Scientist: Which surface of the target does this nanobody cover? The target is bacterial muconolactone delta-isomerase: MEFMVLIKNTYPADGDKDLLASLTKAESARATVLANEGVIKKIWRRPGQKSNVGIWVAADATQLHAAISSLPFFPWLETEIWPLAEHPNDPKRYGEIK

The starting nanobody is: QVQLVESGGGLVQAGGTLKLSCAASGSDFSKLIMAWYRQAPGKQRELVASILLGNPTDYADSVKGRFTISKDNAENTLYLRMNSLKPEDTAVYYCKAYEAINKPLFEYWGQGTQVTVSS

Structure prediction before any mutation:
């Protein structure tokens, strides 16, 4: 199944900067593993915000939660999640859009 | 409420080894994000090593290859093994924890343990 996942990072502006650097490094490494496993399909920065939106692939909500909760920043993450279904008017089904 | 108690500090000659311990209580130890900090006289407290959820570790450049952070979930204890100690490693070493299962997150500090490295 595909899910749209919006993630906001709430790490405090006055938080420990050395811990932030360690978390950022670990987050990048974990996200790379998830991408290589096909769990993270695509992520975009939301302009001007400490948040991203992405397409995640998991068998169900439990597997999606396990994947998101494995992120090092998880204690600071606020998430919104929409499960996505196939749509009959998906342009990929009728031909390509470049 | 998390309580942290450091031990294992002391006086050691340059090139020596020490193992610091931080006993934790009052929370699920496996859910703590933990770190070692140090503060030398007249300096700001600095991060030495961290161990995050899922056990990724990171180190300050000044201690990479010499220090090792680890957790023992059975003993509820965080460790810092310090090899090849230098006089510049002389400091009070503090254990820090974040309790990851609560919002807002709380941070906890130990009382510190003195490490003195003689030349």
């Amino acid at each position: 199944m595909e899910f749209m996942v919006l993630i906001k990072n709430t790490y405090p502006a006055d938080g420990d900067k050395d811990l932030l650097a360690s978390l950022t490094k670990a987050e990048s490494a974990r996200a790379t593993v998830l991408a290589n496993e096909g769990v993270i399909k695509k992520i975009w920065r939301r302009p001007g915000q400490k948040s991203n939106v992405g397409i995640w692939v998991a068998a169900d909500a439990t597997q999606l939660h396990a994947a998101i909760s494995s992120l090092p920043f998880f204690p600071w993450l606020e998430t919104e999640i929409w499960p996505l279904a196939e749509h009959p008017n998906d342009p990929k089904r009728y031909g390509e859009i470049k | 409420q998390v309580q942290l108690v450091e031990s294992g500090g002391g006086l050691v000659q340059a090139g020596g080894t020490l193992k610091l311990s931080c006993a934790a209580s009052g929370s699920d130890f496996s859910k703590l994000i933990m770190a070692w900090y140090r503060q030398a006289p007249g300096k700001q407290r600095e991060l030495v090593a961290s161990i995050l959820l899922g056990n990724p570790t990171d180190y300050a450049d000044s201690v990479k290859g010499r220090f090792t952070i680890s957790k023992d979930n059975a003993e509820n204890t965080l460790y810092l093994r310090m090899n090849s100690l230098k006089p510049e490693d002389t400091a009070v070493y503090y254990c820090k924890a974040y309790e990851a299962i609560n919002k807002p997150l709380f941070e906890y500090w130990g009382q510190g343990t003195q490490v003195t490295v003689s030349s």

Colleague: The modelled site is a patch of helices and loops beside a strand. All structures and binding outcomes here are computed, not measured. Numbering runs sequentially along each chain rather than by an antibody scheme.

Scientist: Each trial mutates the working design, the best binder so far. Would P56I/K103F, in CDR2 and CDR3, bind less well than the start?

Colleague: The start has no reliable placement on the target, so its contacts are unknown. Yes, predicted binding is weaker, and the variant cannot be placed either.

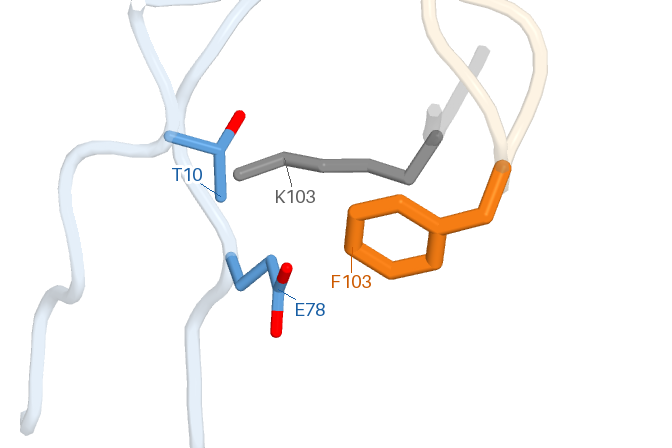
K103F near target T10 and E78, with the old binder overlaid on the new pose (old side chain gray, new orange, target residues blue). Each close-up shows one of several predicted models, with close polar atoms joined by dashes; the text counts only contacts that most of the models share.

Scientist: What about I33Y/L52F, in CDR1 and CDR2?

Colleague: It impairs predicted binding, with no trustworthy pose to explain why.

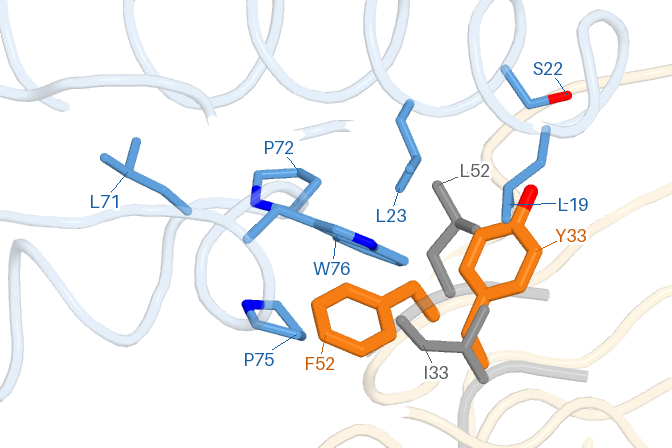
I33Y/L52F near target L19, L23 and W76.

Scientist: Should L52I/D58S, in CDR2, be avoided?

Colleague: Yes, computed binding drops, and the placement stays uncertain.

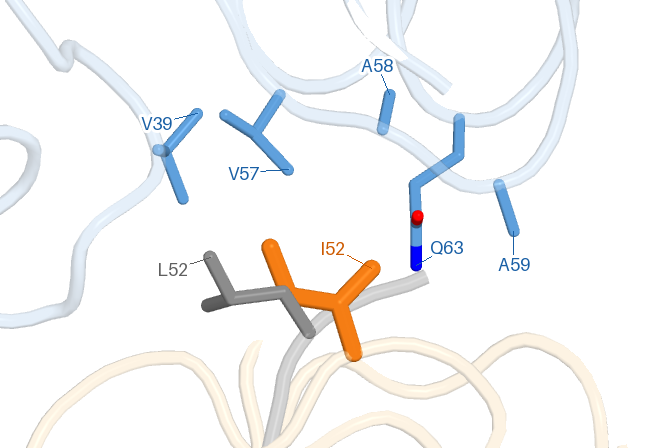
L52I near target V39 and V57, with the old binder overlaid on the new pose.

Scientist: Does A100I/L105S, in CDR3, make a better or worse binder?

Colleague: A worse one, as modelled, again without dependable contacts to interpret.

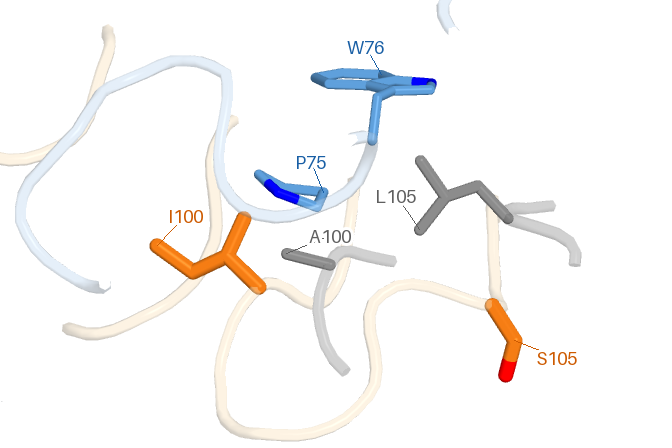
A100I/L105S near target P75 and W76.

Scientist: After P56V/L105V, does binding go down?

Colleague: No, it is predicted to rise, and this becomes the working design. A credible pose appears, with V105 against target P75 and W76, and V56 grazing target A26. Hydrophobic packing on those rings may help, though neither mutation is isolated.

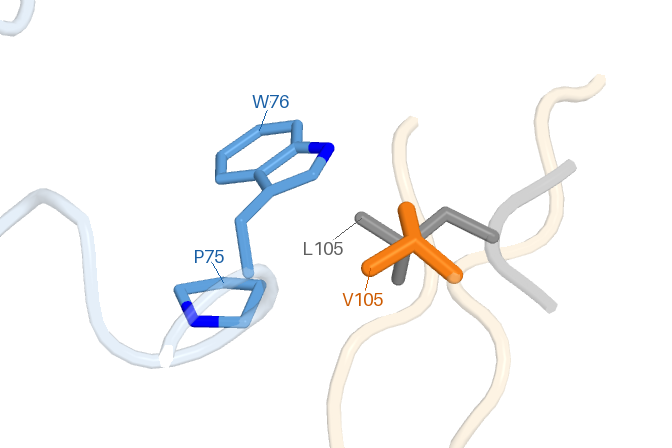
L105V near target P75 and W76.

Scientist: Would S50T/Y98T bind less well than that?

Colleague: S50 in CDR2 skims target L19 and S22, while Y98 in CDR3 rests on target L19 and W76. No, predicted binding is about equal, and the working design stays. T50 still skims S22, and T98 keeps only L19. A new salt bridge from binder K96 to target D16 may offset lost packing.

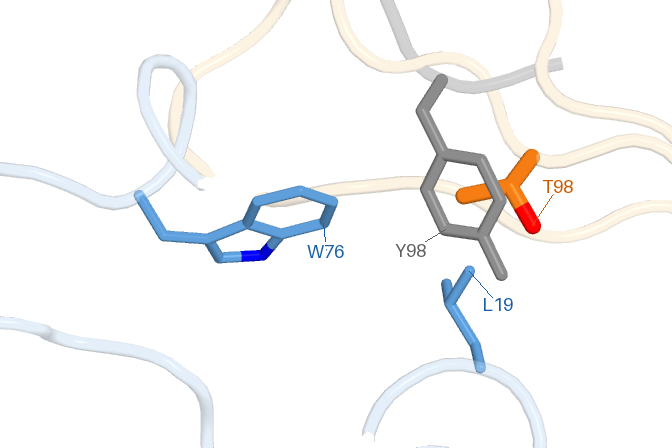
Y98T near target L19 and W76.

Scientist: What does L52K/D58R do to binding?

Colleague: L52 lies against target L23, and D58 hydrogen-bonds to target S22 and salt-bridges to K25. Predicted binding is greatly impaired, and the pose becomes unreliable. Positive charges probably suit neither the leucine nor the lysine opposite.

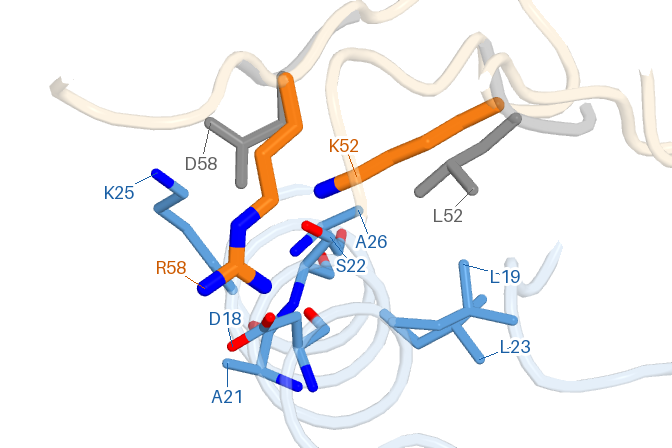
L52K/D58R overlaid on the earlier pose, near target S22, L23 and K25.

Scientist: Should V56P/P104R be avoided?

Colleague: V56 grazes target A26, and P104 in CDR3 has no lasting contact. No, predicted binding improves greatly, and both are carried forward. The restored P56 still grazes A26, and R104 only brushes target P12 and W76. Binder Y37 shifts its hydrogen bond from target D16 to D18, and binder I33 gains target L19, so the benefit may be indirect.

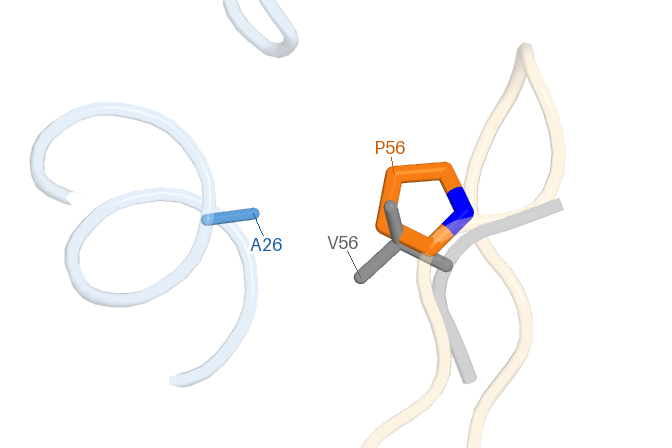
V56P near target A26.

Scientist: Is Y98H/V105N a better or worse binder?

Colleague: Y98 now hydrogen-bonds to target D16 and leans on L19, while V105 meets target Y11, P12 and W76. The variant is predicted to be far worse, with no dependable pose. Polar asparagine may suit that hydrophobic patch poorly, and histidine may not reach D16.

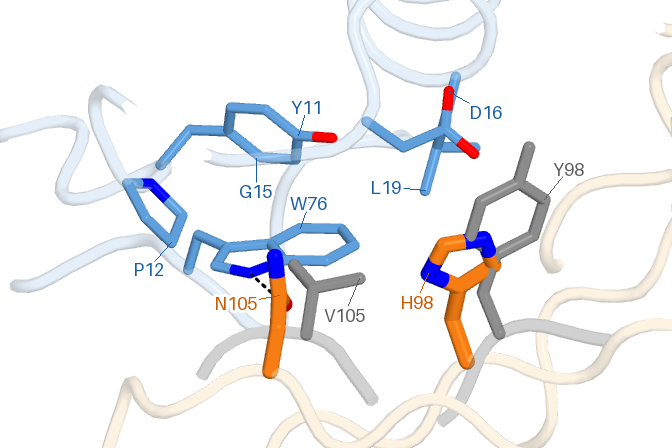
Y98H/V105N near target Y11, D16, L19 and W76.

Scientist: Does binding fall with Y98N/R104W?

Colleague: Y98 holds target D16 and L19, and R104 brushes target P12 and W76. Yes, computed binding falls steeply, leaving no convincing pose. Losing tyrosine's reach is one possible cause, tryptophan's bulk another.

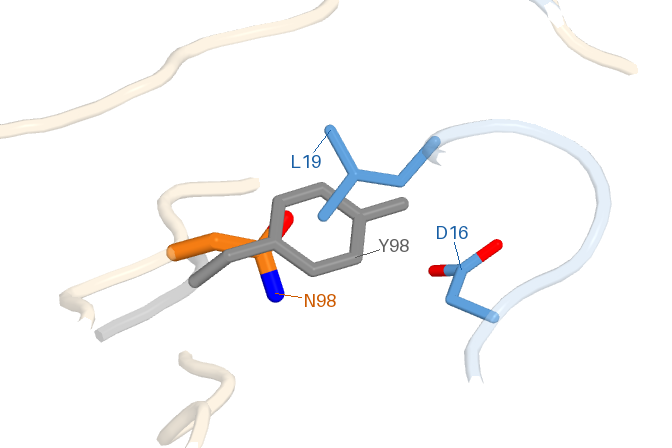
Y98N near target D16 and L19.

Scientist: Would L52Y/L53H, in CDR2, weaken binding?

Colleague: L52 sits against target S22 and L23, and L53 grazes target P75. Yes, greatly, in the prediction. Y52 adds target A26 and P72, and H53 meets target F74 and P75, but binder I33 and Y37 lose target L19 and D18. The rings may lever the binder out of position.

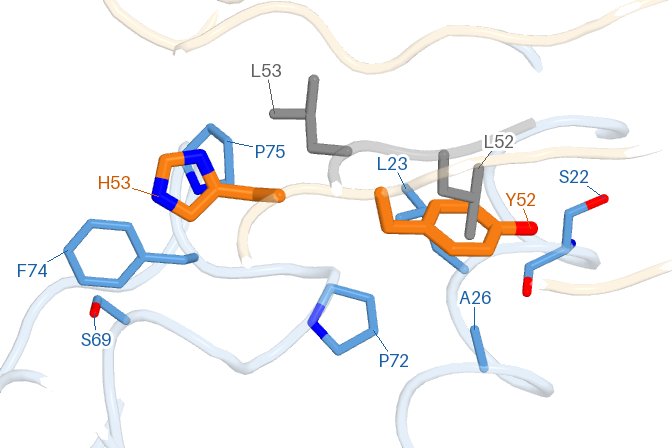
L52Y/L53H near target L23, P72, F74 and P75.

Scientist: How does L53F/A100L affect binding?

Colleague: L53 skims target P75, and A100 nestles against target P75 and W76. Modelled binding is impaired. F53 presses on P75 and L100 keeps both partners, yet binder K103 loses its packing on W76 and its hydrogen bond to target L77's backbone. Added bulk may displace CDR3.

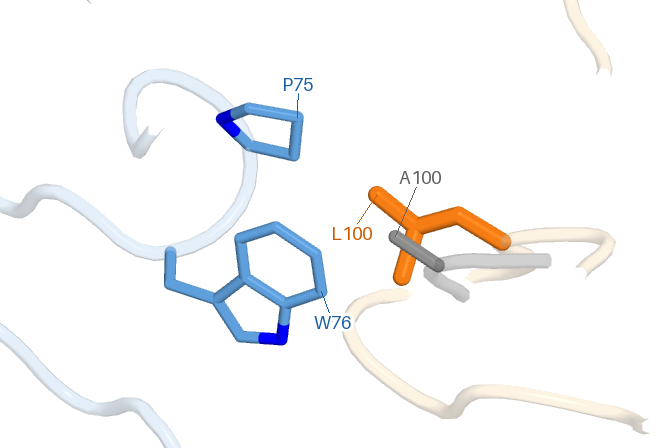
A100L near target P75 and W76.

Scientist: Is L52T/D58L one to avoid?

Colleague: L52 contacts target S22 and L23, and D58 pairs with target K25. Yes, expected binding drops sharply. T52 trades L23 for target A26, and L58 touches K25 without a salt bridge. The new packing apparently cannot replace those interactions.

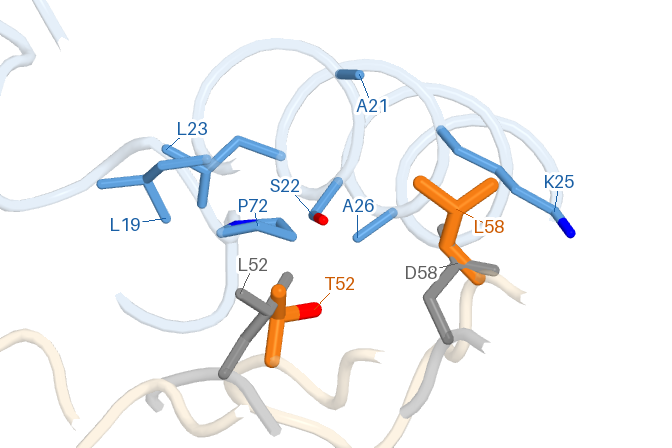
L52T/D58L near target L23, K25 and A26.

Scientist: Does S50T/V105L leave the binder better or worse?

Colleague: S50 hydrogen-bonds to target S22, and V105 meets target Y11, P12 and W76. Better, by prediction, and both join the working design. T50 only grazes S22, which now hydrogen-bonds to binder D58. The restored L105 adds target G15 and L19, plausibly filling the patch better, though either mutation could contribute.

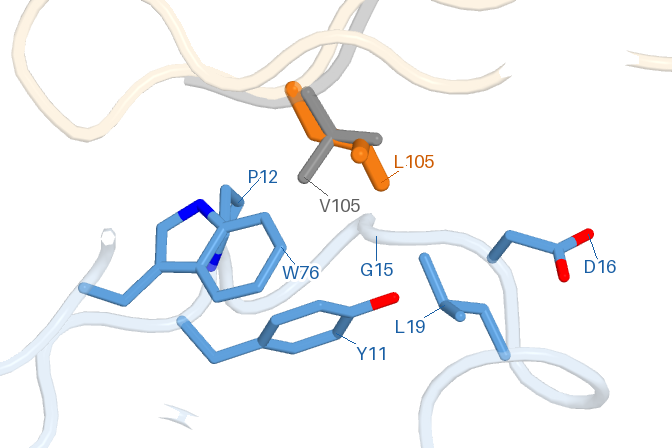
V105L near target Y11, P12, G15, L19 and W76.

Scientist: With P56I/R104P, does binding decline?

Colleague: P56 lightly touches target A26, as R104 does target W76. Yes, modelled binding declines. I56 makes only glancing contacts, P104 no steady ones, and binder K103 loses its hydrogen bonds to target W76 and L77. Proline may constrain the loop beside K103.

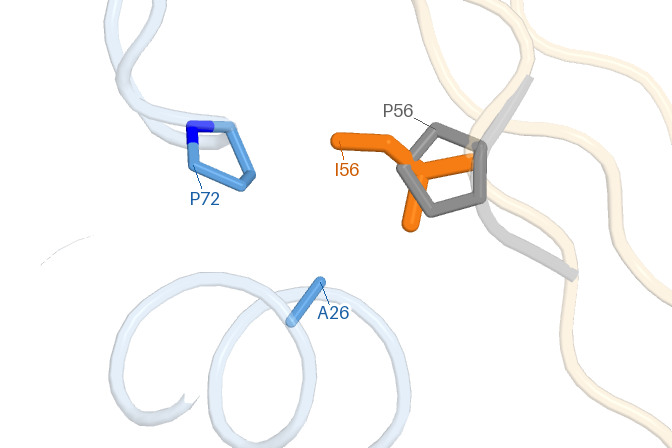
P56I near target A26 and P72.

Scientist: Would L53N/Y98F bind less well?

Colleague: L53 grazes target P75, and Y98 hydrogen-bonds to target D16 while covering L19. Yes, far less well, as computed. F98 keeps the packing but loses the hydrogen bond, and N53 has no stable partner. The tyrosine hydroxyl probably matters, although L53N may share responsibility.

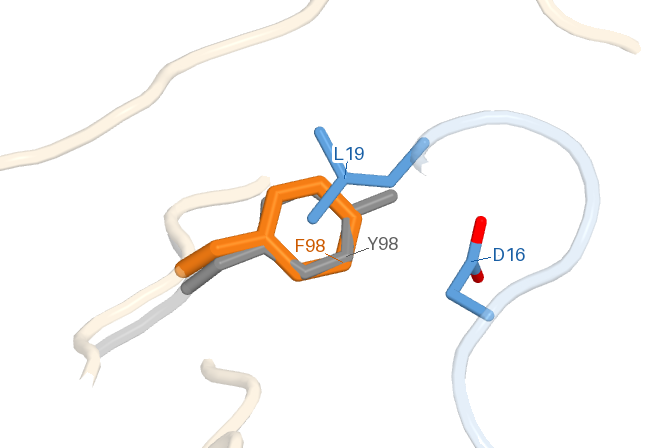
Y98F near target D16 and L19.

Scientist: And the effect of T57L/D58N, in CDR2?

Colleague: T57 has no steady contact, while D58 bonds with target S22 and K25. Predicted binding suffers badly. L57 reaches S22, N58 merely brushes S22 and K25, and binder L52 loses target S22 and L23. Both the missing charge and the disturbed packing could matter.

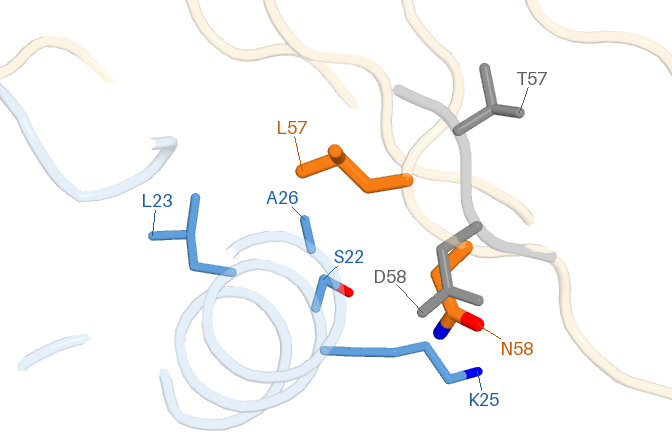
T57L/D58N near target S22, L23 and K25.

Scientist: Should a designer avoid L52F/R104Y?

Colleague: L52 rests on target S22 and L23, and R104 skims target W76. Yes, computed binding drops heavily. F52 adds target A26, and Y104 finds no lasting partner. Binder K103 gains a salt bridge to target E78, but binder I33 and L47 lose target L19 and D18. A ring at 52 may again shift the binder.

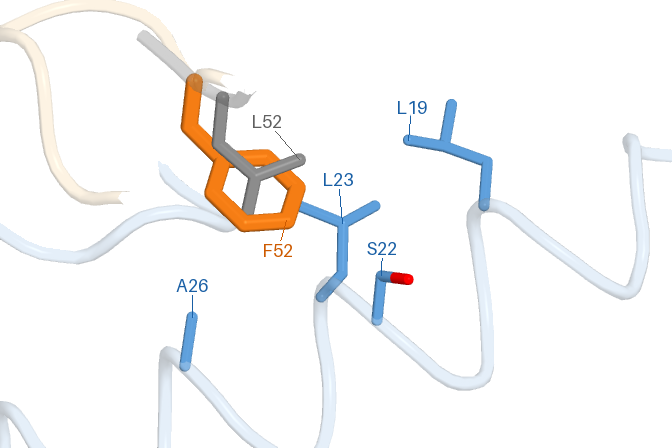
L52F near target L19, S22, L23 and A26.

Scientist: Does D58P/L105I give a better or worse binder?

Colleague: D58 engages target S22 and K25, and L105 spans target Y11, P12, G15, L19 and W76. A far worse one, the prediction says. P58 loses both partners, and I105 misses G15 and L19, suggesting that charge, side-chain shape or both count.

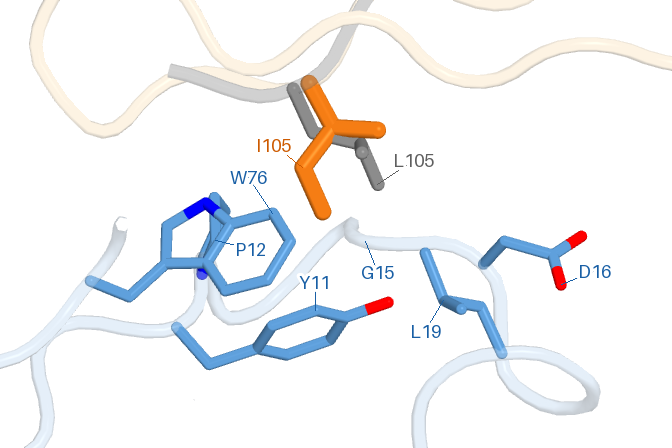
L105I near target Y11, G15, L19 and W76.

Scientist: Which design comes out best overall?

Colleague: The start plus S50T/P104R, since positions 56 and 105 end as they begin. It has a confidently modelled interface and far better predicted binding than the start: QVQLVESGGGLVQAGGTLKLSCAASGSDFSKLIMAWYRQAPGKQRELVATILLGNPTDYADSVKGRFTISKDNAENTLYLRMNSLKPEDTAVYYCKAYEAINKRLFEYWGQGTQVTVSS

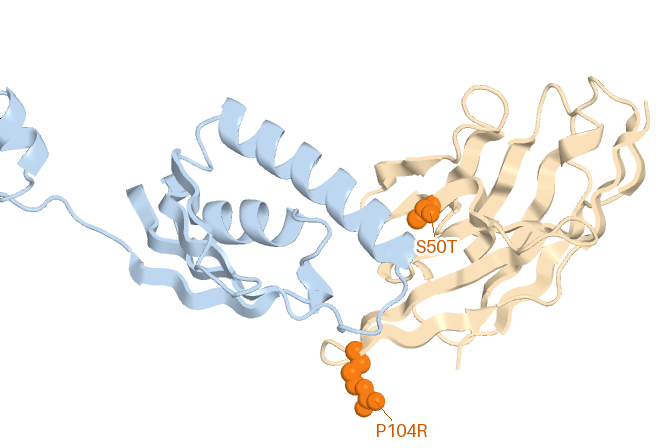
The final complex, with the target pale blue, the binder pale orange and side chains differing from the start as orange spheres.

Scientist: So what does this target want from a binder?

Colleague: The predictions favor closely fitting aliphatic side chains: leucine at 105 across target Y11, P12, L19 and W76, leucine at 52 on target L23, alanine at 100 against target P75 and W76, and isoleucine at 33 on target L19 and W76.

Around these they favor polar partners: aspartate at 58 for target S22 and K25, tyrosine at 98 and lysine at 96 for target D16, framework Y37 for target D18, and K103 bonding to target W76 and L77. Threonine at 50 and arginine at 104 belong to the favored combination despite little direct contact.

They disfavor removing the charge at 58, rings or polar groups at 52, and replacing Y98 once it bonds to target D16. Because the mutations come in pairs, these preferences are inferences, but extra local packing repeatedly accompanies weaker predicted binding when established contacts are lost elsewhere.